# A nanobody against a DinB-family protein: reading the interface one substitution at a time

H161 sits in a cluster of histidines on the target, with H158 and H162 beside it on the same helix and H67 nearby on another. A binder that settles here has to satisfy polar, ring-shaped side chains while also covering the greasier surface around them. The target is a DinB family protein from a Bacteroidota bacterium, and the binder is a nanobody, a single antibody domain that reaches out with three loops, CDR1 to CDR3.

The structures and the outcomes below are all computed, not measured: they are plausible predictions from a structural model, and no experiment has checked them.

Target sequence: MKSTPLLPTEYNSYFKGYLDKVTTTSLMDSLQLGLDRTVALFESIPPEREDYRYKVGKWTPRDILQHIIDTERVFTYRALQFARGTDVVLQGFDQNEFAANSCANSRTLEDMLVEYRSVRKSTLQFAKSCSQDILVRRGVVGDSPLSVRAALYIVCGHEIHHCEIIRERYL

Starting nanobody: QVQLVESGGGLVQPGGRLRLSCAASGFTFSSYDMQWYRQSPGTERELVAAIELGGYFKDYGDSVKGRFTISRDNAKTTVYLEMNSLKPEDTATYYCSAEGLRTEYWGRGTQVTVSS

Modelled complex:
Amino acid sequence: MKSTPLLPTEYNSYFKGYLDKVTTTSLMDSLQLGLDRTVALFESIPPEREDYRYKVGKWTPRDILQHIIDTERVFTYRALQFARGTDVVLQGFDQNEFAANSCANSRTLEDMLVEYRSVRKSTLQFAKSCSQDILVRRGVVGDSPLSVRAALYIVCGHEIHHCEIIRERYL
Amino acid sequence: QVQLVESGGGLVQPGGRLRLSCAASGFTFSSYDMQWYRQSPGTERELVAAIELGGYFKDYGDSVKGRFTISRDNAKTTVYLEMNSLKPEDTATYYCSAEGLRTEYWGRGTQVTVSS
């Protein structure tokens, strides 16, 4: 059963697996619940596991948290562009290049969670400011359709995916 | 029965290209993150590329960035690795891997040899 109000035309099928993980019907509740759960989860990681890789070449928890933060910034920027602009076409981003150029593994999880909370609080205020007419506005990223609300729900589903990995592989 | 079957390996000259495929069966492919690893004799297994369950988020090892592209086709339950500008140091056995939350599957590997 679908738990988000999204039509399939509002997002590329790339994101369906993430969106299926969002179990609340309210965007604002999903964003807030995600904030509370993600912070609690990362705070629960033992200090000796903060640079742990469960397999050669896999990310550390700090890399994963940075990826969650970066993805939220990128998708909220897309949401902003589609909320404010007309006929907007945006380019994708390379998460690999972003991770490689981050300083995630030189930061404490505590410091990174300060950033995470700040970014999510900003996202919550943006989402709260959007009327229903704004939330359904669409643009294109590369060849892919994306609505304002789909971008924000993807933030929620994407972090759920990574939090599941943290729970199963890093604790 | 779970299977990951790699194909497309072979002998190629430096600067050449290959396309690896990994056909998957026996599990819900669209729920798994997929990876390519490689290993040369006397070395540790190295992550080459990773792709998340929907195909949007990708990751690459430093030595292959800009030269290799991972992709997946969930309808065909297949993951691909396009390898361009191949170098002798890319010579290795390439393994396909599928990771779920509590499960991990590996293919048997396909050999790629890059030599002049």

Residues are numbered sequentially along each chain, so the nanobody numbers do not follow an antibody numbering scheme.

In the starting model, the nanobody's D33 (CDR1) hydrogen-bonded to H161, and its E52 (CDR2) to Y18 and H162. Y56 and F57, also in CDR2, covered the aromatic surface nearby. E99 and E104 in CDR3 faced the target's lysines, K55 and K58. Each mutant below was compared with the running best, which at first was this starting design.

## The glycine tip of CDR2

The first mutant carried G to Y at position 54. G54 sits at the tip of CDR2, where it only grazed the target's Y14. The substitution was strongly disfavored by the calculation. The model could not place Y54 reliably, so its new contacts are unknown; a likely reason is that a large ring was hard to fit where glycine had been.

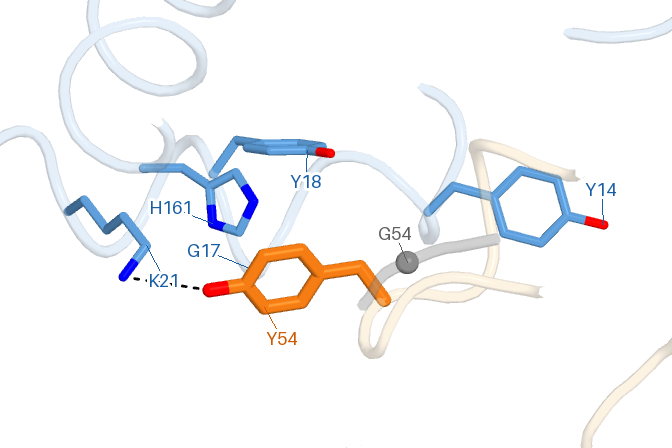
G54Y, with the old side chain in gray, the new one in orange and target residues including Y14, Y18 and H161 in blue. Here and below, any dashes link polar atoms that lie close in one sampled model; the text follows the consensus of the predictions, so the two can differ.

The next mutant made the same exchange one residue along, G to Y at position 55. G55 also made only glancing contact with Y14. This mutant was less likely to bind, by the model. Y55 had no dependable position either, and added bulk is again the simplest explanation.

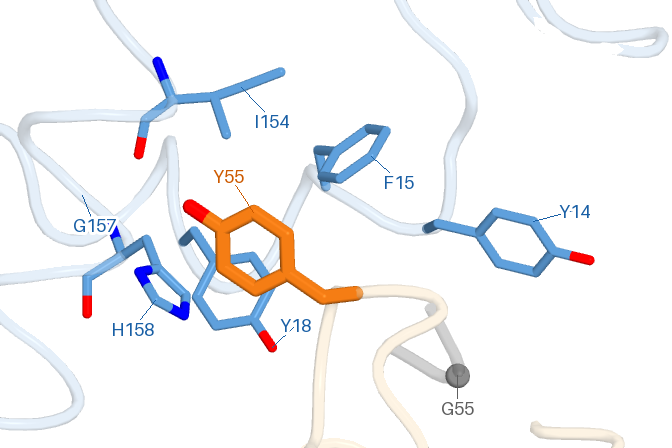
G55Y, laid onto the earlier design's pose, near target residues Y14, F15, Y18 and H158.

Then came a pair: Y to G at position 56 in CDR2 and R to Q at position 102 in CDR3. Y56 lay against the target's Y14, F15 and F75 and hydrogen-bonded to R78, while R102 formed a salt bridge with the target's E168. Computed binding went down. Neither new residue was placed with confidence, and because the two changes came together, the loss cannot be assigned to one of them.

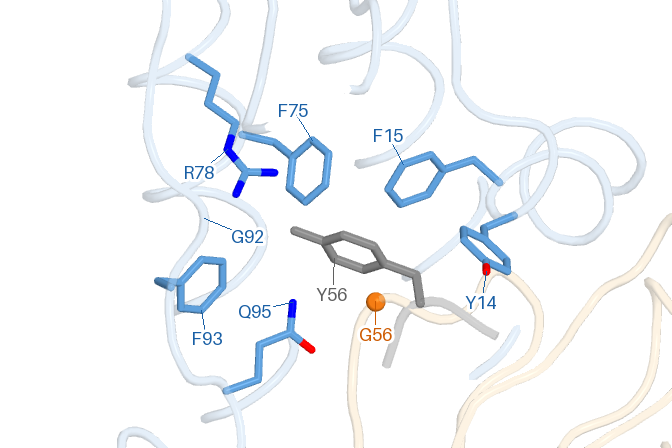
Y56G, near target residues Y14, F15, F75 and R78.

Position 56 was next changed alone, Y to Q, putting the same contacts with Y14, F15, F75 and R78 at stake. The calculation disfavored this mutant by a wide margin. Q56 had no trustworthy pose, but glutamine is polar and has no ring, so it probably could not replace tyrosine against this aromatic patch.

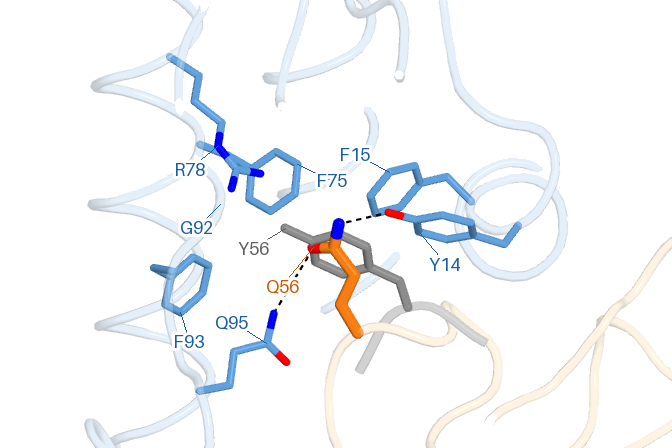
Y56Q, near target residues Y14, F15, F75 and R78.

## Between the histidines and the aromatic patch

The following mutant combined D to E at position 33 with L to I at position 101. D33 held its hydrogen bond to H161; L101, in CDR3, rested on E164 and E168 and used its backbone to hydrogen-bond to R169. The pair was disfavored by the calculation. Both changes were conservative, one keeping the charge and the other the greasy character, and with neither side chain confidently placed, the contacts do not say which one hurt.

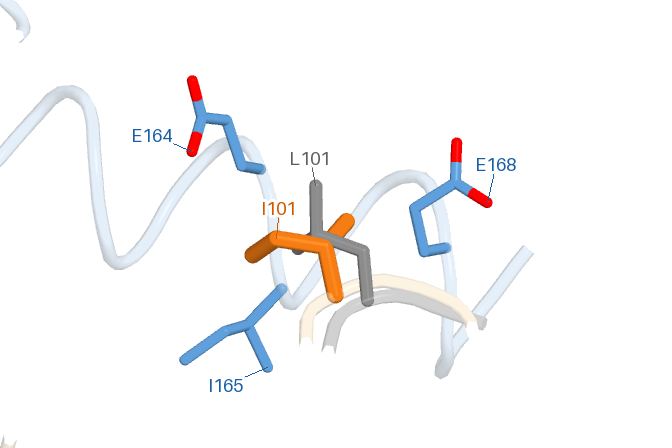
L101I, near target residues E164, I165 and E168.

Attention returned to position 56 with Y to N, again replacing the tyrosine that met Y14, F15, F75 and R78. The mutant was much less likely to bind, by the model. N56 could not be located reliably. Like glutamine, asparagine offers polarity without a ring, which fits the idea that the ring matters here.

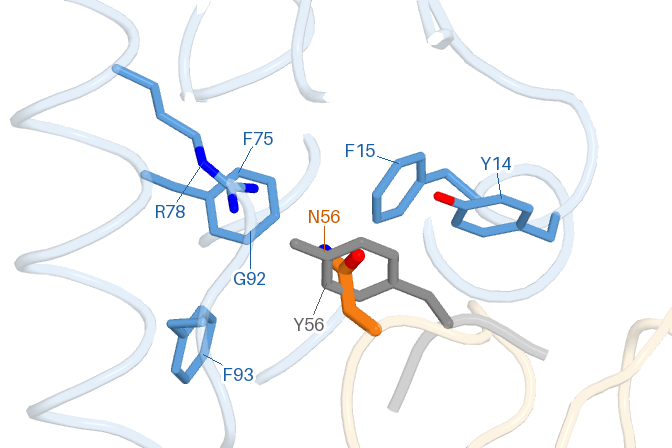
Y56N, near target residues Y14, F15, F75 and R78.

At the CDR2 tip, G54 was now changed to L, an aliphatic side chain in place of the glycine that skimmed Y14. Computed binding went down sharply. L54 was left without a clear pose. Since both leucine and tyrosine failed here in the model, bulk looks a likelier problem than aromaticity.

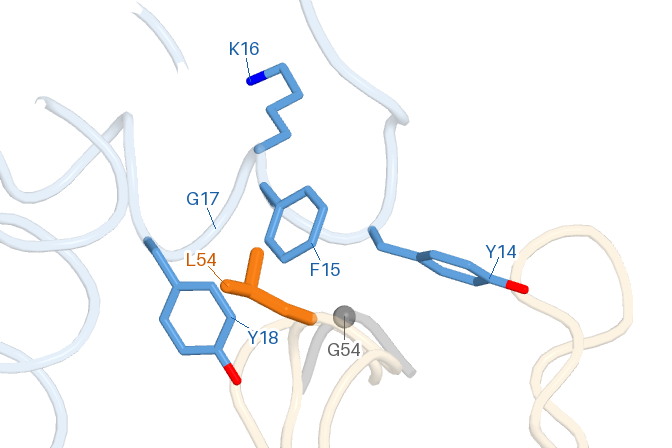
G54L, laid onto the earlier design's pose, near target residues Y14, F15, G17 and Y18.

Another pair joined F to N at position 57 with S to P at position 97. F57 was the most deeply engaged CDR2 residue, touching the target's Y18, H67, T71, F93, Q95 and H158; S97, in CDR3, made only slight contact with K55. The pair was strongly disfavored by the calculation. No reliable contacts emerged for N57 or P97. Losing the phenyl ring may well have contributed, but proline's share cannot be separated out.

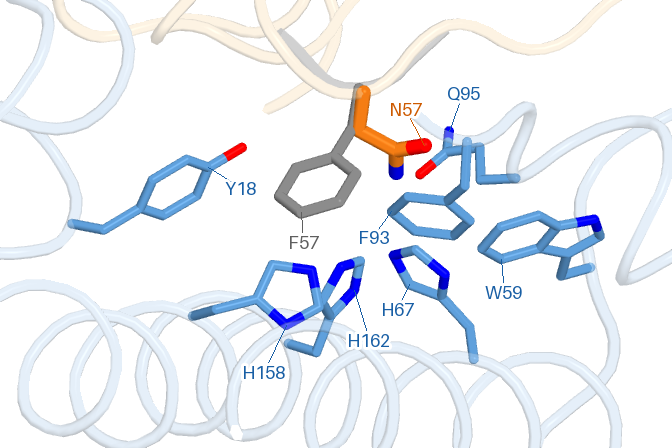
F57N, laid onto the earlier design's pose, near target residues Y18, H67, F93 and H158.

## The edge of CDR2, beside W59

D to T at position 59 altered the far end of CDR2, where D59 hydrogen-bonded to the target's W59 and lay against it. The mutant was favored by the calculation and became the running best. T59 kept its contact with W59 but gave up the hydrogen bond, while L101 gained contact with I165. One possible reason is that an uncharged side chain suits the tryptophan's surface better than an acid does.

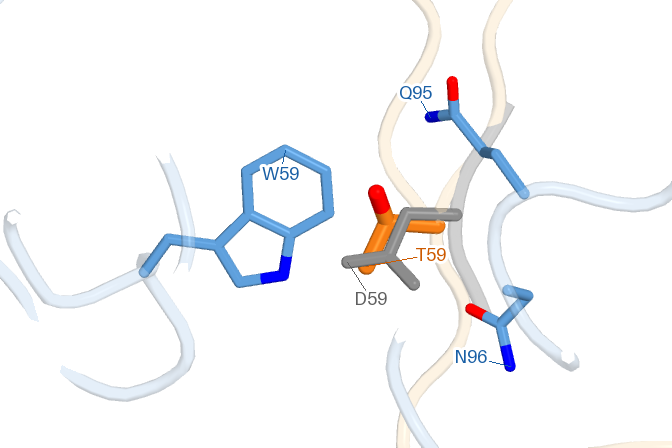
D59T, near target residues W59, Q95 and N96.

With T59 carried forward, the same position was changed from T to Y. T59 was resting on W59. This time the calculation saw essentially no difference, and T59 stayed. Y59 also lay against W59, but Q35 lost its contact with the target's K58, and L101 its contact with I165. The larger ring brought no clear computed benefit.

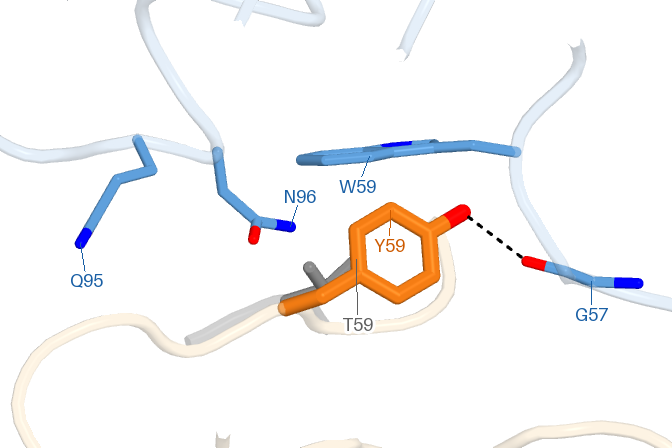
T59Y, near target residues G57, W59, Q95 and N96.

## The acid, the phenyl ring and the arginine

The next mutant paired E to V at position 52 with R to A at position 102. In the running best, E52 hydrogen-bonded to Y18, H67 and H162, and R102 kept its salt bridge with E168. The pair was much less likely to bind, by the model. Neither V52 nor A102 had a dependable pose. Valine cannot make the hydrogen bonds that glutamate's side chain can, a plausible cause, though the arginine changed too.

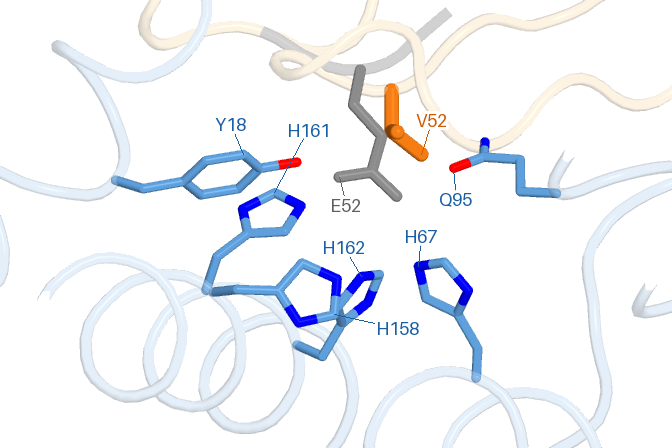
E52V, near target residues Y18, H67, H161 and H162.

F to Y at position 57 then tested that position alone. F57 was still nestled among Y18, H67, T71, F93, Q95 and H158. Computed binding went down. The model did not settle on a placement for Y57, but since the ring was retained, the added hydroxyl may have been poorly accommodated.

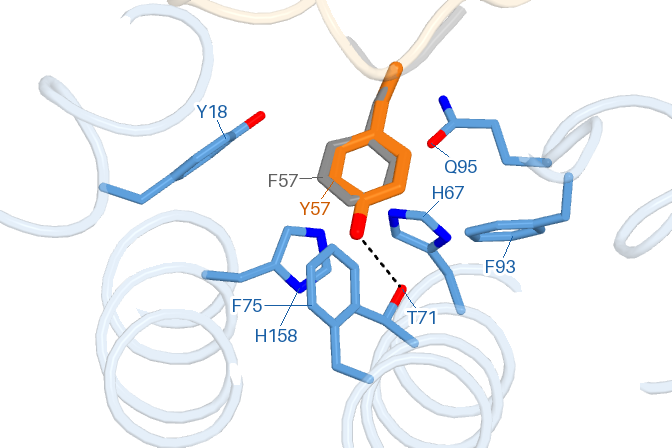
F57Y, near target residues Y18, H67, F93 and H158.

R to G at position 102 did the same for the arginine in CDR3, whose salt bridge with E168 was its main contact. The calculation favored the mutant, and G102 joined T59 in the running best. G102 merely brushed E168. Elsewhere, framework residues E44 and E46 gained contact with the target's V56, and L47 formed a backbone-to-backbone hydrogen bond with it. In exchange, E99 and the backbone of G100 lost their contacts with R169, and L101 lost I165. The gains around V56 may have offset the missing salt bridge, but the contacts alone do not settle it.

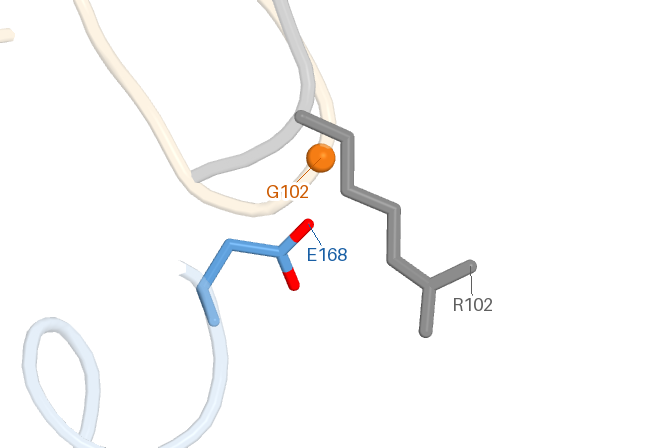
R102G, near target residue E168.

## CDR1 and the neighboring loops

Another pair made D to N at position 33 and K to T at position 58. D33 hydrogen-bonded to H161, while the nanobody's K58 reached Q95 through its backbone rather than its side chain. The pair was strongly disfavored by the calculation. N33 and T58 both lacked a confident position. Losing the negative charge beside H161 is one possible cause, but the change at 58 clouds the reading.

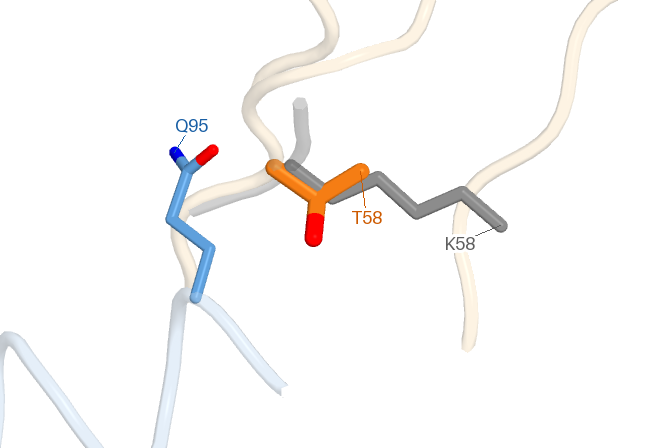
K58T, laid onto the earlier design's pose, near target residue Q95.

S to T at position 31 was then combined with L to V at position 101. S31, in CDR1, had no steady contact with the target, and L101 rested on E164. The mutant was more likely to bind, by the model, and both substitutions were kept. T31 still had no steady contact, V101 only skimmed E164 and E168, and E99 lost its salt bridge with the target's K58. These contacts do not explain the gain, and nothing separates the two changes.

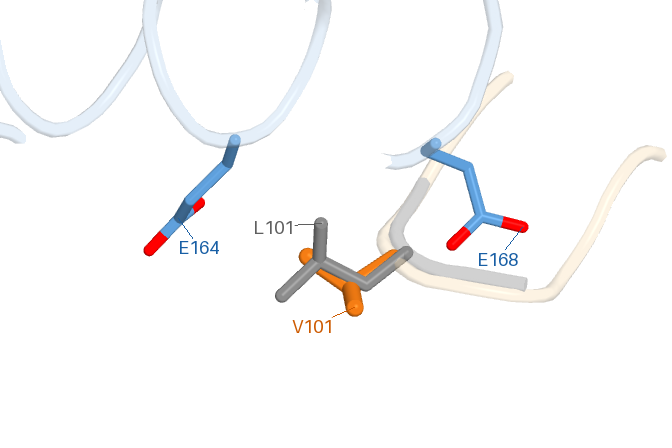
L101V, near target residues E164 and E168.

That mutant was the overall best. It carried S31T, D59T, R102G and L101V, and the calculation favored it strongly over the starting design, with moderate confidence in the predicted interface. In its final model, T59 hydrogen-bonded to Q95.

Final nanobody: QVQLVESGGGLVQPGGRLRLSCAASGFTFSTYDMQWYRQSPGTERELVAAIELGGYFKTYGDSVKGRFTISRDNAKTTVYLEMNSLKPEDTATYYCSAEGVGTEYWGRGTQVTVSS

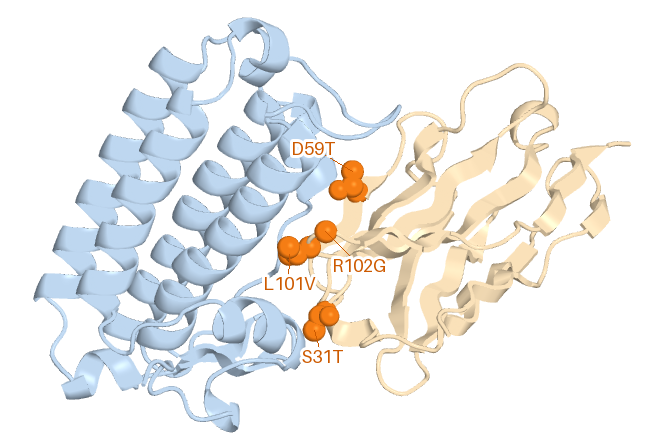
The whole final complex, with the target in pale blue, the nanobody in pale orange and the side chains that differ from the start as orange spheres.

## What this target wants from a binder

The predictions favor a CDR2 that brings two aromatic side chains to the target. Position 56 calls for tyrosine, against Y14 and F15 and within hydrogen-bonding reach of R78; glutamine and asparagine were each poor substitutes on their own. Position 57 calls for phenylalanine, among Y18, H67, F93 and H158, where even tyrosine was predicted to be worse. Glycines at 54 and 55 are best left small.

Near the histidines, the predictions lean toward keeping the acids, D33 by H161 and E52 by Y18 and H162. That advice is tentative, because both were changed only alongside other residues. At position 59, a neutral side chain looks better than aspartate, with threonine and tyrosine about equal.

In CDR3, a salt bridge to E168 appears dispensable: glycine at 102 was favored when tested alone. Valine at 101 belongs to the best design, but its own effect is unresolved. E99 and E104 still pair with K55 in the final model; neither was varied, so keeping them is a sensible default rather than a tested rule. Above all, the predictions warn against bulk at the CDR2 tip and against trading its aromatic rings for small polar side chains.